# Designing a minibinder against a SUKH-3 domain protein

The surface this binder covers is built from a few strands, a neighboring loop with acidic residues, and the target's C-terminal helix. It belongs to a SUKH-3 domain containing protein from Streptomycetaceae.

Target sequence: MTREGRALPDGWTVDRLRAHSGDTRAVALCPDRLVYVEDGSGGDPEPLHPSYVLAFGELCLVDHDGEWYMGSLRDDGSVACWASYGSDLAEAIRSL

Starting binder, 88 residues: MEELARLIRRELEELARELGLEAEISVVYDPYTNWIPIEALFRRRGFSARFTARILAPRPGRSSELVRERILRAKLSAERIIRARRAQ

Co-folded model of the target and the binder:
């Protein structure tokens, strides 16, 4: 709640993220960071441009093309994604 | 890649058995996209839970630990969905 300028999807608050995930430290992060899909074919990553980056410990959910991707928050602040859990954020959070 | 999909399917089938649930599971590697779509419906009398995801196939030659981590993540995700539905 203290970061009102951080983008959250319509109908979501930090409190709702925490309640649905069971993770009391769930937060919205600044989406202006390197976010990419890991490339299984040789390390040529495809960058994403999410509107939202939601962190649950070291796991993140990011939006891309109407889907929620799961990735790892790396030490350098980038997010490397390797899974997609569909278009429903509540279901994606439950998949964490 | 077919092997990874088979292992994920096996883990989801084992999860269903461990939890006493019937399951309809589809895990099929898509060579055109390099993704592994997963569809699973777990059910029992008065209860159902649907798990839908896609997992990126790691490139050949990646460590066995990375491969195992993705299998375990798929199983954990499905288990969490089932538990969330049971709590309702």
């Amino acid at each position: 709640m203290t970061r009102e300028g951080r983008a959250l999807p319509d109908g979501w608050t930090v409190d709702r993220l925490r309640a649905h995930s069971g993770d009391t430290r769930a937060v919205a992060l600044c989406p202006d960071r390197l976010v990419y899909v890991e490339d299984g074919s040789g390390g040529d990553p495809e960058p994403l441009h999410p509107s939202y980056v939601l962190a649950f410990g070291e796991l993140c959910l990011v939006d891309h093309d109407g889907e929620w991707y799961m990735g790892s928050l790396r030490d350098d602040g980038s997010v490397a994604c390797w899974a997609s859990y569909g278009s429903d954020l509540a279901e994606a959070i439950r998949s964490l | 890649m077919e092997e990874l999909a088979r292992l994920i399917r096996r883990e989801l089938e084992e999860l269903a058995r461990e939890l006493g649930l019937e399951a309809e599971i589809s895990v099929v590697y898509d060579p055109y996209t390099n993704w592994i779509p997963i569809e699973a419906l777990f059910r029992r009398r008065g209860f159902s839970a649907r798990f839908t995801a896609r997992i990126l196939a790691p490139r050949p030659g990646r460590s066995s630990e990375l491969v195992r981590e993705r299998i375990l993540r798929a199983k954990l995700s499905a288990e969490r969905i089932i538990r969330a539905r049971r709590a309702q």

Every structure and every effect on binding described here comes from calculation, with no experiment behind it. Each trial makes one replacement in the incumbent, the best design so far.

## Trial 1: R44G

Problem: Binder R44, in strand 2, makes no lasting target contact. Can the R44G variant out-bind the starting design?

Solution: No, the prediction is a tie. Glycine makes no contact either, so this side chain seems dispensable. The starting design remains the incumbent.

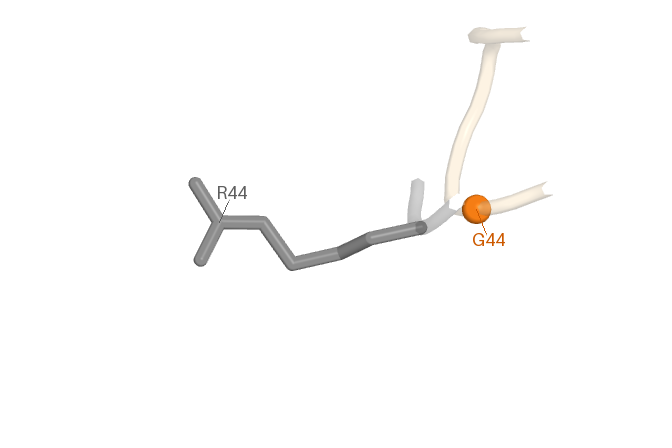
R44G, with no target residue near enough to draw; close-ups show old side chains in gray, new ones in orange and target residues in blue. Each close-up shows one of several predicted models, with close polar atoms joined by dashes; only those that persist from model to model count as bonds in the text.

## Trial 2: L19E

Problem: Binder L19, in helix 1, has no steady contact with the target. If we introduce L19E, should we expect improvement?

Solution: Yes, a large one is predicted, and L19E is kept. E19 does not engage the target itself. Elsewhere, binder N34 gains a hydrogen bond to the target's G40 backbone, and binder R59 a salt bridge to target D39, while binder F51 leaves target Y85. The effect is presumably indirect, and the contacts do not show how it arises.

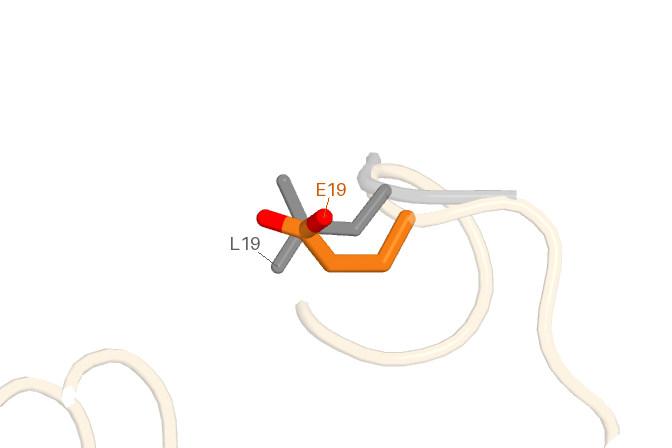
L19E, with no target residue close enough to appear.

## Trial 3: R70Y

Problem: Binder R70, in helix 2, forms a salt bridge with target E38 and rests against target W82. Would R70Y make the binder better?

Solution: Probably not; it looks far worse, and no reliable bound arrangement emerges. Tyrosine cannot supply the positive charge that E38 likely needs.

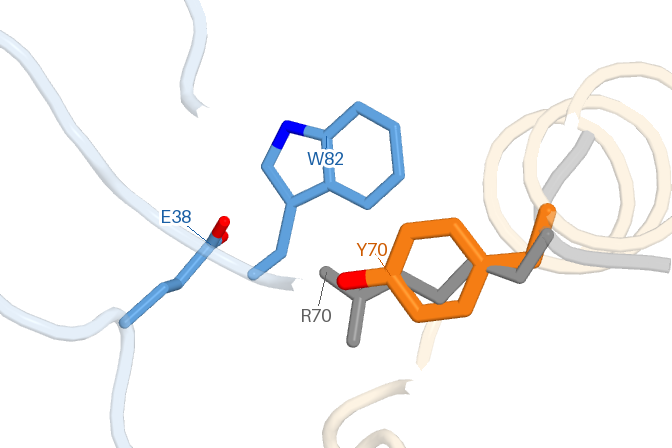
R70Y beside target E38 and W82.

## Trial 4: N34K

Problem: Binder N34, in a loop, touches target G40 and hydrogen-bonds to its backbone. Is the N34K variant a weaker or stronger partner?

Solution: Apparently neither, by the calculation. Lysine lies against target S41 instead, suggesting that the hydrogen bond is expendable. The incumbent stays.

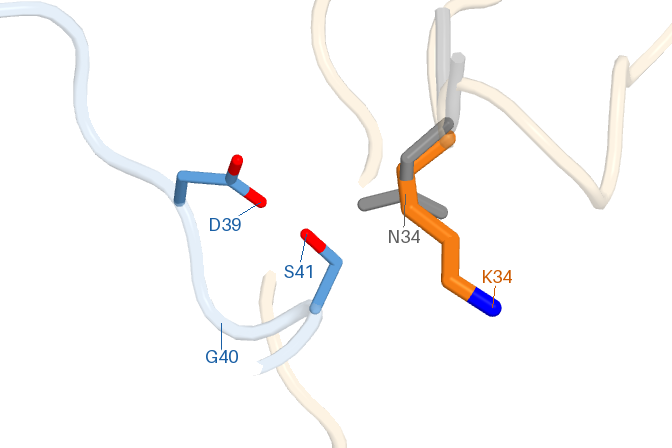
N34K near target D39, G40 and S41.

## Trial 5: R59N

Problem: The binder's loop residue R59 lies against target D39 and G40, forming a salt bridge with D39. Could R59N cost the binder some grip?

Solution: Yes, the predicted grip loosens. Asparagine hydrogen-bonds to the backbone of both residues, but these bonds apparently cannot make up for a long, positive side chain beside an acidic loop.

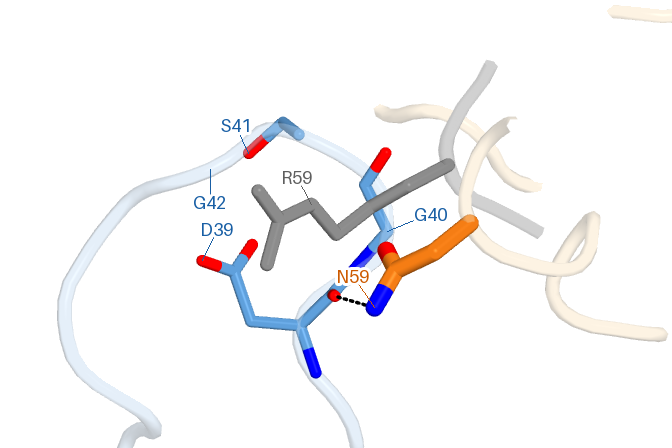
R59N along the target loop from D39 to G42.

## Trial 6: R54Y

Problem: Binder R54, in strand 3, makes a salt bridge to target E67 and a hydrogen bond to target Y69. It also touches target S84 and pairs with it backbone to backbone. Can R54Y out-bind the incumbent?

Solution: No, it is predicted to fall far short. Of those contacts, only the backbone bond survives. Strand pairing alone seems insufficient without arginine's charge and hydrogen-bonding tip.

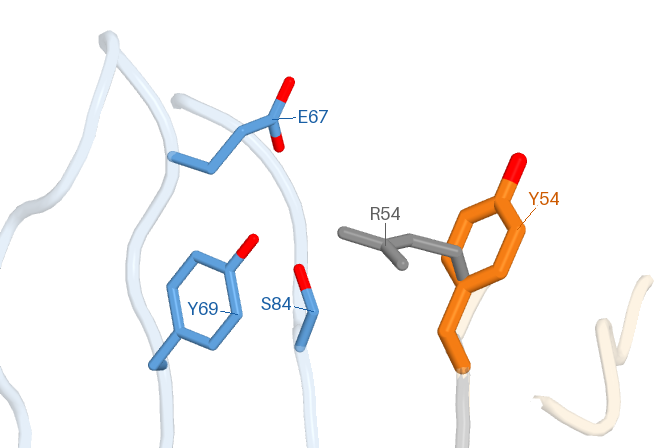
R54Y with target E67, Y69 and S84.

## Trial 7: L66K

Problem: Binder L66, in helix 2, has no persistent target contact. Should we expect L66K to improve the binder?

Solution: Yes, improvement is expected, and L66K joins L19E in the incumbent. Lysine forms a salt bridge with target E38, and binder E69 settles against target W82. Added positive charge near the acidic loop plausibly outweighs the loss of binder N34's hydrogen bond and binder R59's salt bridge.

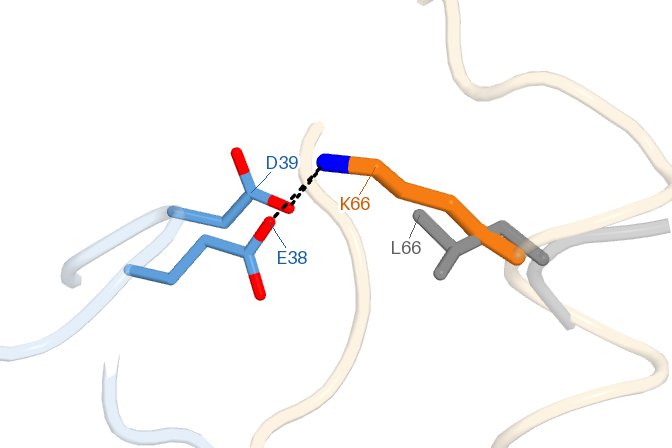
L66K near target E38 and D39.

## Trial 8: R73A

Problem: Binder R73, in helix 2, lies against target M70 and W82 and hydrogen-bonds to the target's S95 backbone. Would R73A make a better binder?

Solution: Probably not; the model looks far worse. Alanine retains only the W82 contact, and binder S77 no longer nestles against target Y85. Arginine's reach probably lets one residue tie the target's strands and helix to the binder.

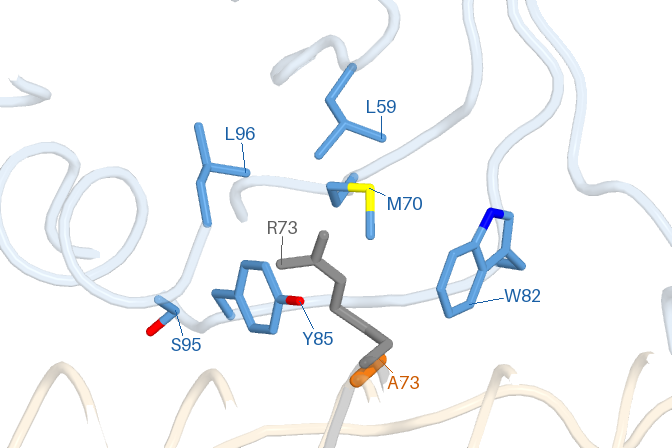
R73A among target L59, M70, W82, Y85, S95 and L96.

## Trial 9: R59K

Problem: Binder R59 now touches target D39, G40 and S41, with a hydrogen bond to the G40 backbone. Is R59K a weaker or stronger partner?

Solution: Neither, the prediction suggests, so arginine stays. Lysine still touches D39 and G40 but lacks the hydrogen bond. Given the decline with asparagine, length and positive charge may matter more here than any particular bond.

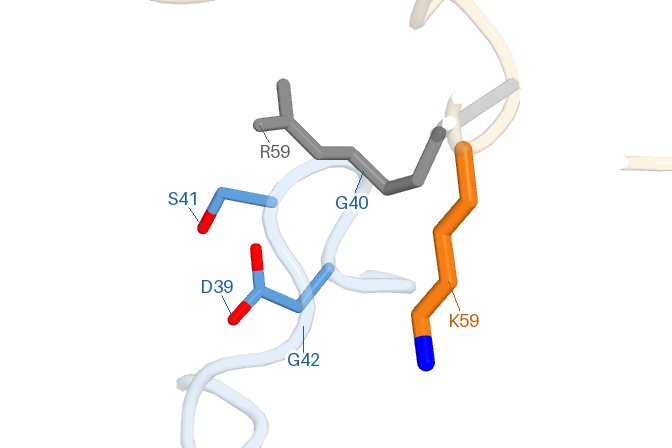
R59K beside target D39, G40, S41 and G42.

## Trial 10: R80D

Problem: Binder R80, in helix 2, rests on the target's last residue, L96, and hydrogen-bonds to its backbone. Could R80D cost some grip?

Solution: Yes, the predicted grip loosens sharply, and the binder cannot be placed with confidence. Aspartate is short, cannot donate that bond, and may be repelled by the target's terminal carboxylate.

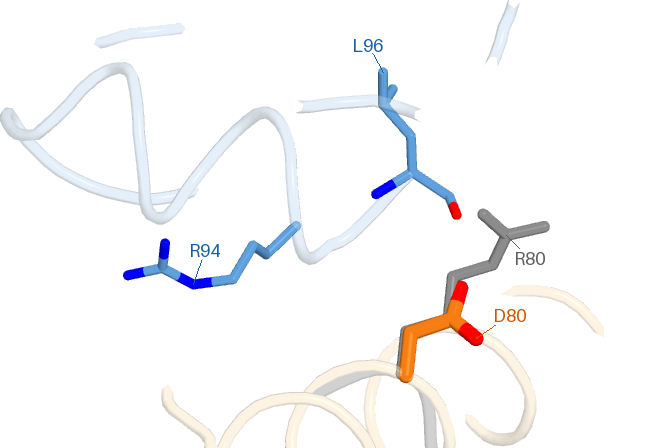
R80D near target R94 and L96.

## Trial 11: W35Y

Problem: Binder W35, in strand 2, sits against target Y69, W82 and A83. Can the W35Y variant out-bind the incumbent?

Solution: No, it falls far short in the prediction. Tyrosine only grazes target V37 and Y69, and a new salt bridge from binder R62 to target D39 does not rescue it. This nonpolar patch seems to need tryptophan's broad double ring.

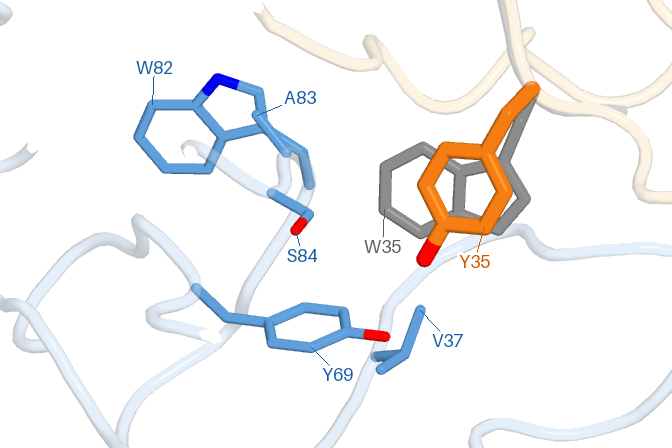
W35Y with target V37, Y69, W82, A83 and S84.

## Trial 12: I55L

Problem: Binder I55, in strand 3, just brushes target W82 and A83. If we introduce I55L, should we expect improvement?

Solution: Yes, a gain is expected, and I55L enters the incumbent. Leucine sits firmly against A83, and binder R59 gains a hydrogen bond to the target's D39 backbone. Branching one carbon farther from the backbone likely gives the same nonpolar bulk a better fit.

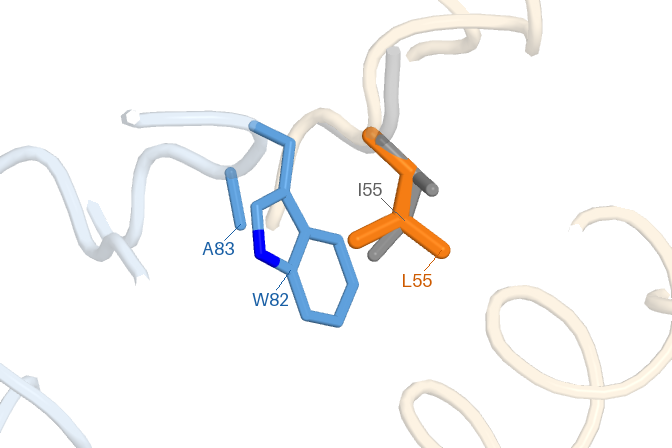
I55L beside target W82 and A83.

## Trial 13: R70V

Problem: Binder R70 still pairs with target E38 and leans on target W82. Would R70V make the binder better?

Solution: Probably not; the computed result is far worse. Valine makes no lasting contact, and binder E69 and R73 lose their links to target W82 and S95, respectively. Both a large and a small uncharged residue fare badly here, suggesting a need for positive charge on a long side chain.

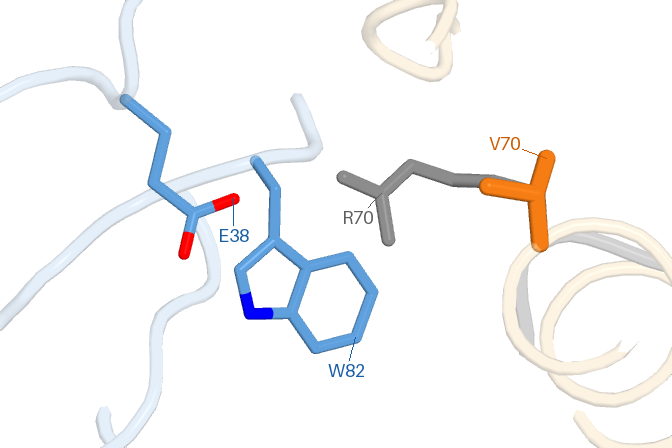
R70V with target E38 and W82.

## Trial 14: A53G

Problem: Binder A53, in strand 3, sets its methyl group against target Y85. Is A53G a weaker or stronger partner?

Solution: Apparently neither in the model, and alanine stays. Glycine only skims target S84 and Y85, while binder F51 returns to Y85. The methyl may contribute little, or F51 may compensate.

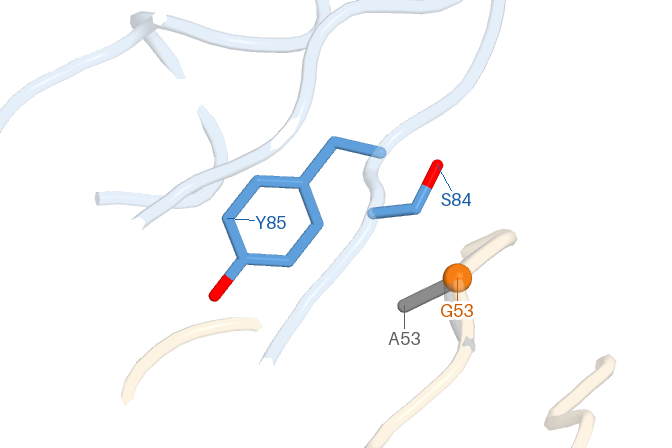
A53G near target S84 and Y85.

## Trial 15: L56K

Problem: Binder L56, in strand 3, touches target E38 and W82 and shares a backbone hydrogen bond with W82. Could L56K cost some grip?

Solution: No, the predicted grip stays as before, and the incumbent stands. Lysine keeps the backbone bond and lies against target V37 and W82, without a salt bridge to E38. Its hydrocarbon stem probably stands in for leucine.

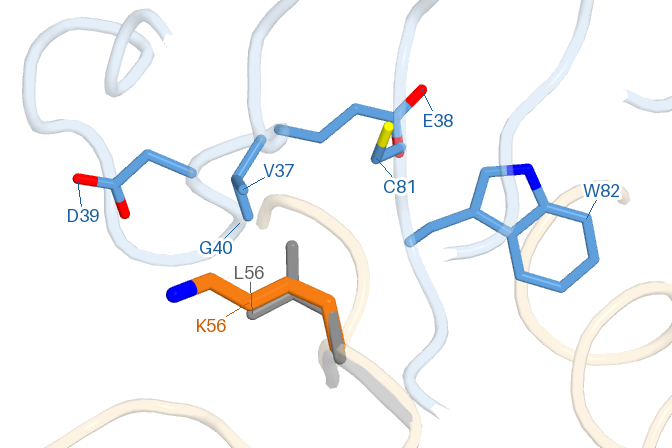
L56K with target V37, E38, D39, G40, C81 and W82.

## Trial 16: A53Y

Problem: Binder A53 remains against target Y85. Can the A53Y variant out-bind the incumbent?

Solution: No, it is predicted to fall well behind. Tyrosine touches target A83 and Y85, but binder L55 loses A83 and binder R73 loses its bond to target S95. Since glycine is tolerated, the likely trouble is bulk that crowds out the neighbors.

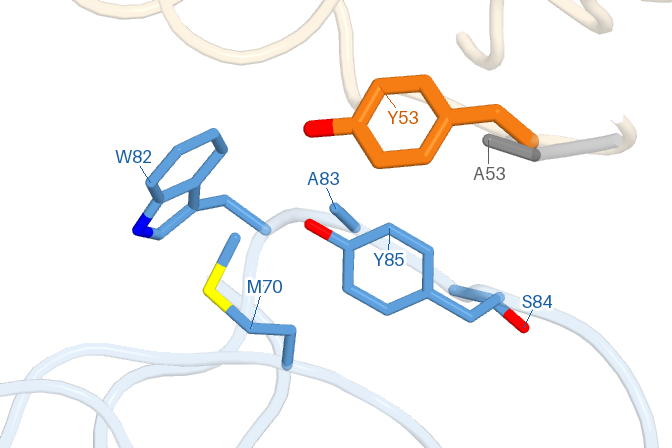
A53Y among target M70, W82, A83, S84 and Y85.

## Trial 17: S77D

Problem: Binder S77, in helix 2, fits against target Y85 and S95, hydrogen-bonding to Y85 and to the S95 backbone. Should we expect S77D to improve the binder?

Solution: No, expect a steep decline. Aspartate still touches both and bonds to Y85, but loses the S95 bond. Serine's hydroxyl can donate a hydrogen bond where a carboxylate cannot, and partly burying a charge is probably costly.

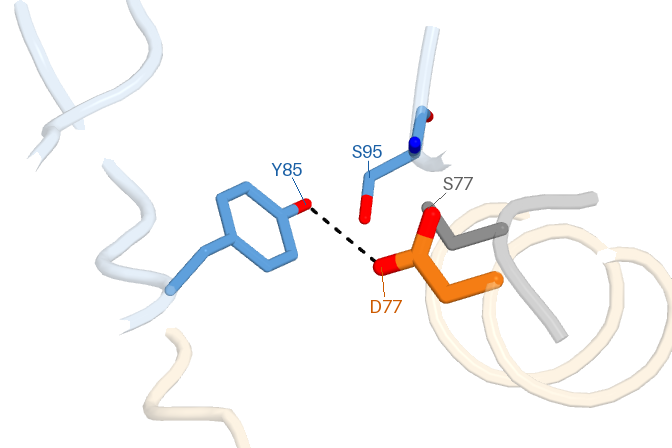
S77D beside target Y85 and S95.

## What this target wants from a binder

The best design carries L19E/I55L/L66K and is predicted to bind far better than the start, with a confidently modelled interface.

Final sequence: MEELARLIRRELEELAREEGLEAEISVVYDPYTNWIPIEALFRRRGFSARFTARLLAPRPGRSSEKVRERILRAKLSAERIIRARRAQ

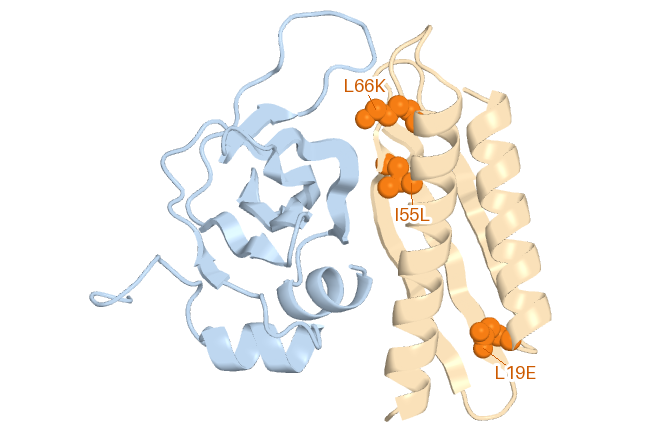
The final complex, with the target pale blue, the binder pale orange and side chains that differ from the start as orange spheres.

The predictions favor a binder strand that pairs with target W82 and S84 through the backbones of binder residues 56 and 54. Around it, they favor tryptophan at binder position 35 on target Y69, W82 and A83, leucine at 55 on A83, and a small residue at 53 beside Y85.

They also favor well-placed arginines: binder R54 for target E67, R70 for E38, R73 for M70, W82 and the S95 backbone, and R80 for L96. Binder position 77 suits serine, and 59 takes arginine or lysine. Lysine at 66 and glutamate at 19 both help predicted binding, although neither holds a steady contact in the final model. Binder positions 34, 44 and 56 tolerate the replacements tried.

The changes to avoid, by these predictions, are uncharged substitutes for the interface arginines, aspartate at binder positions 77 or 80, a smaller ring at 35, and bulk at 53.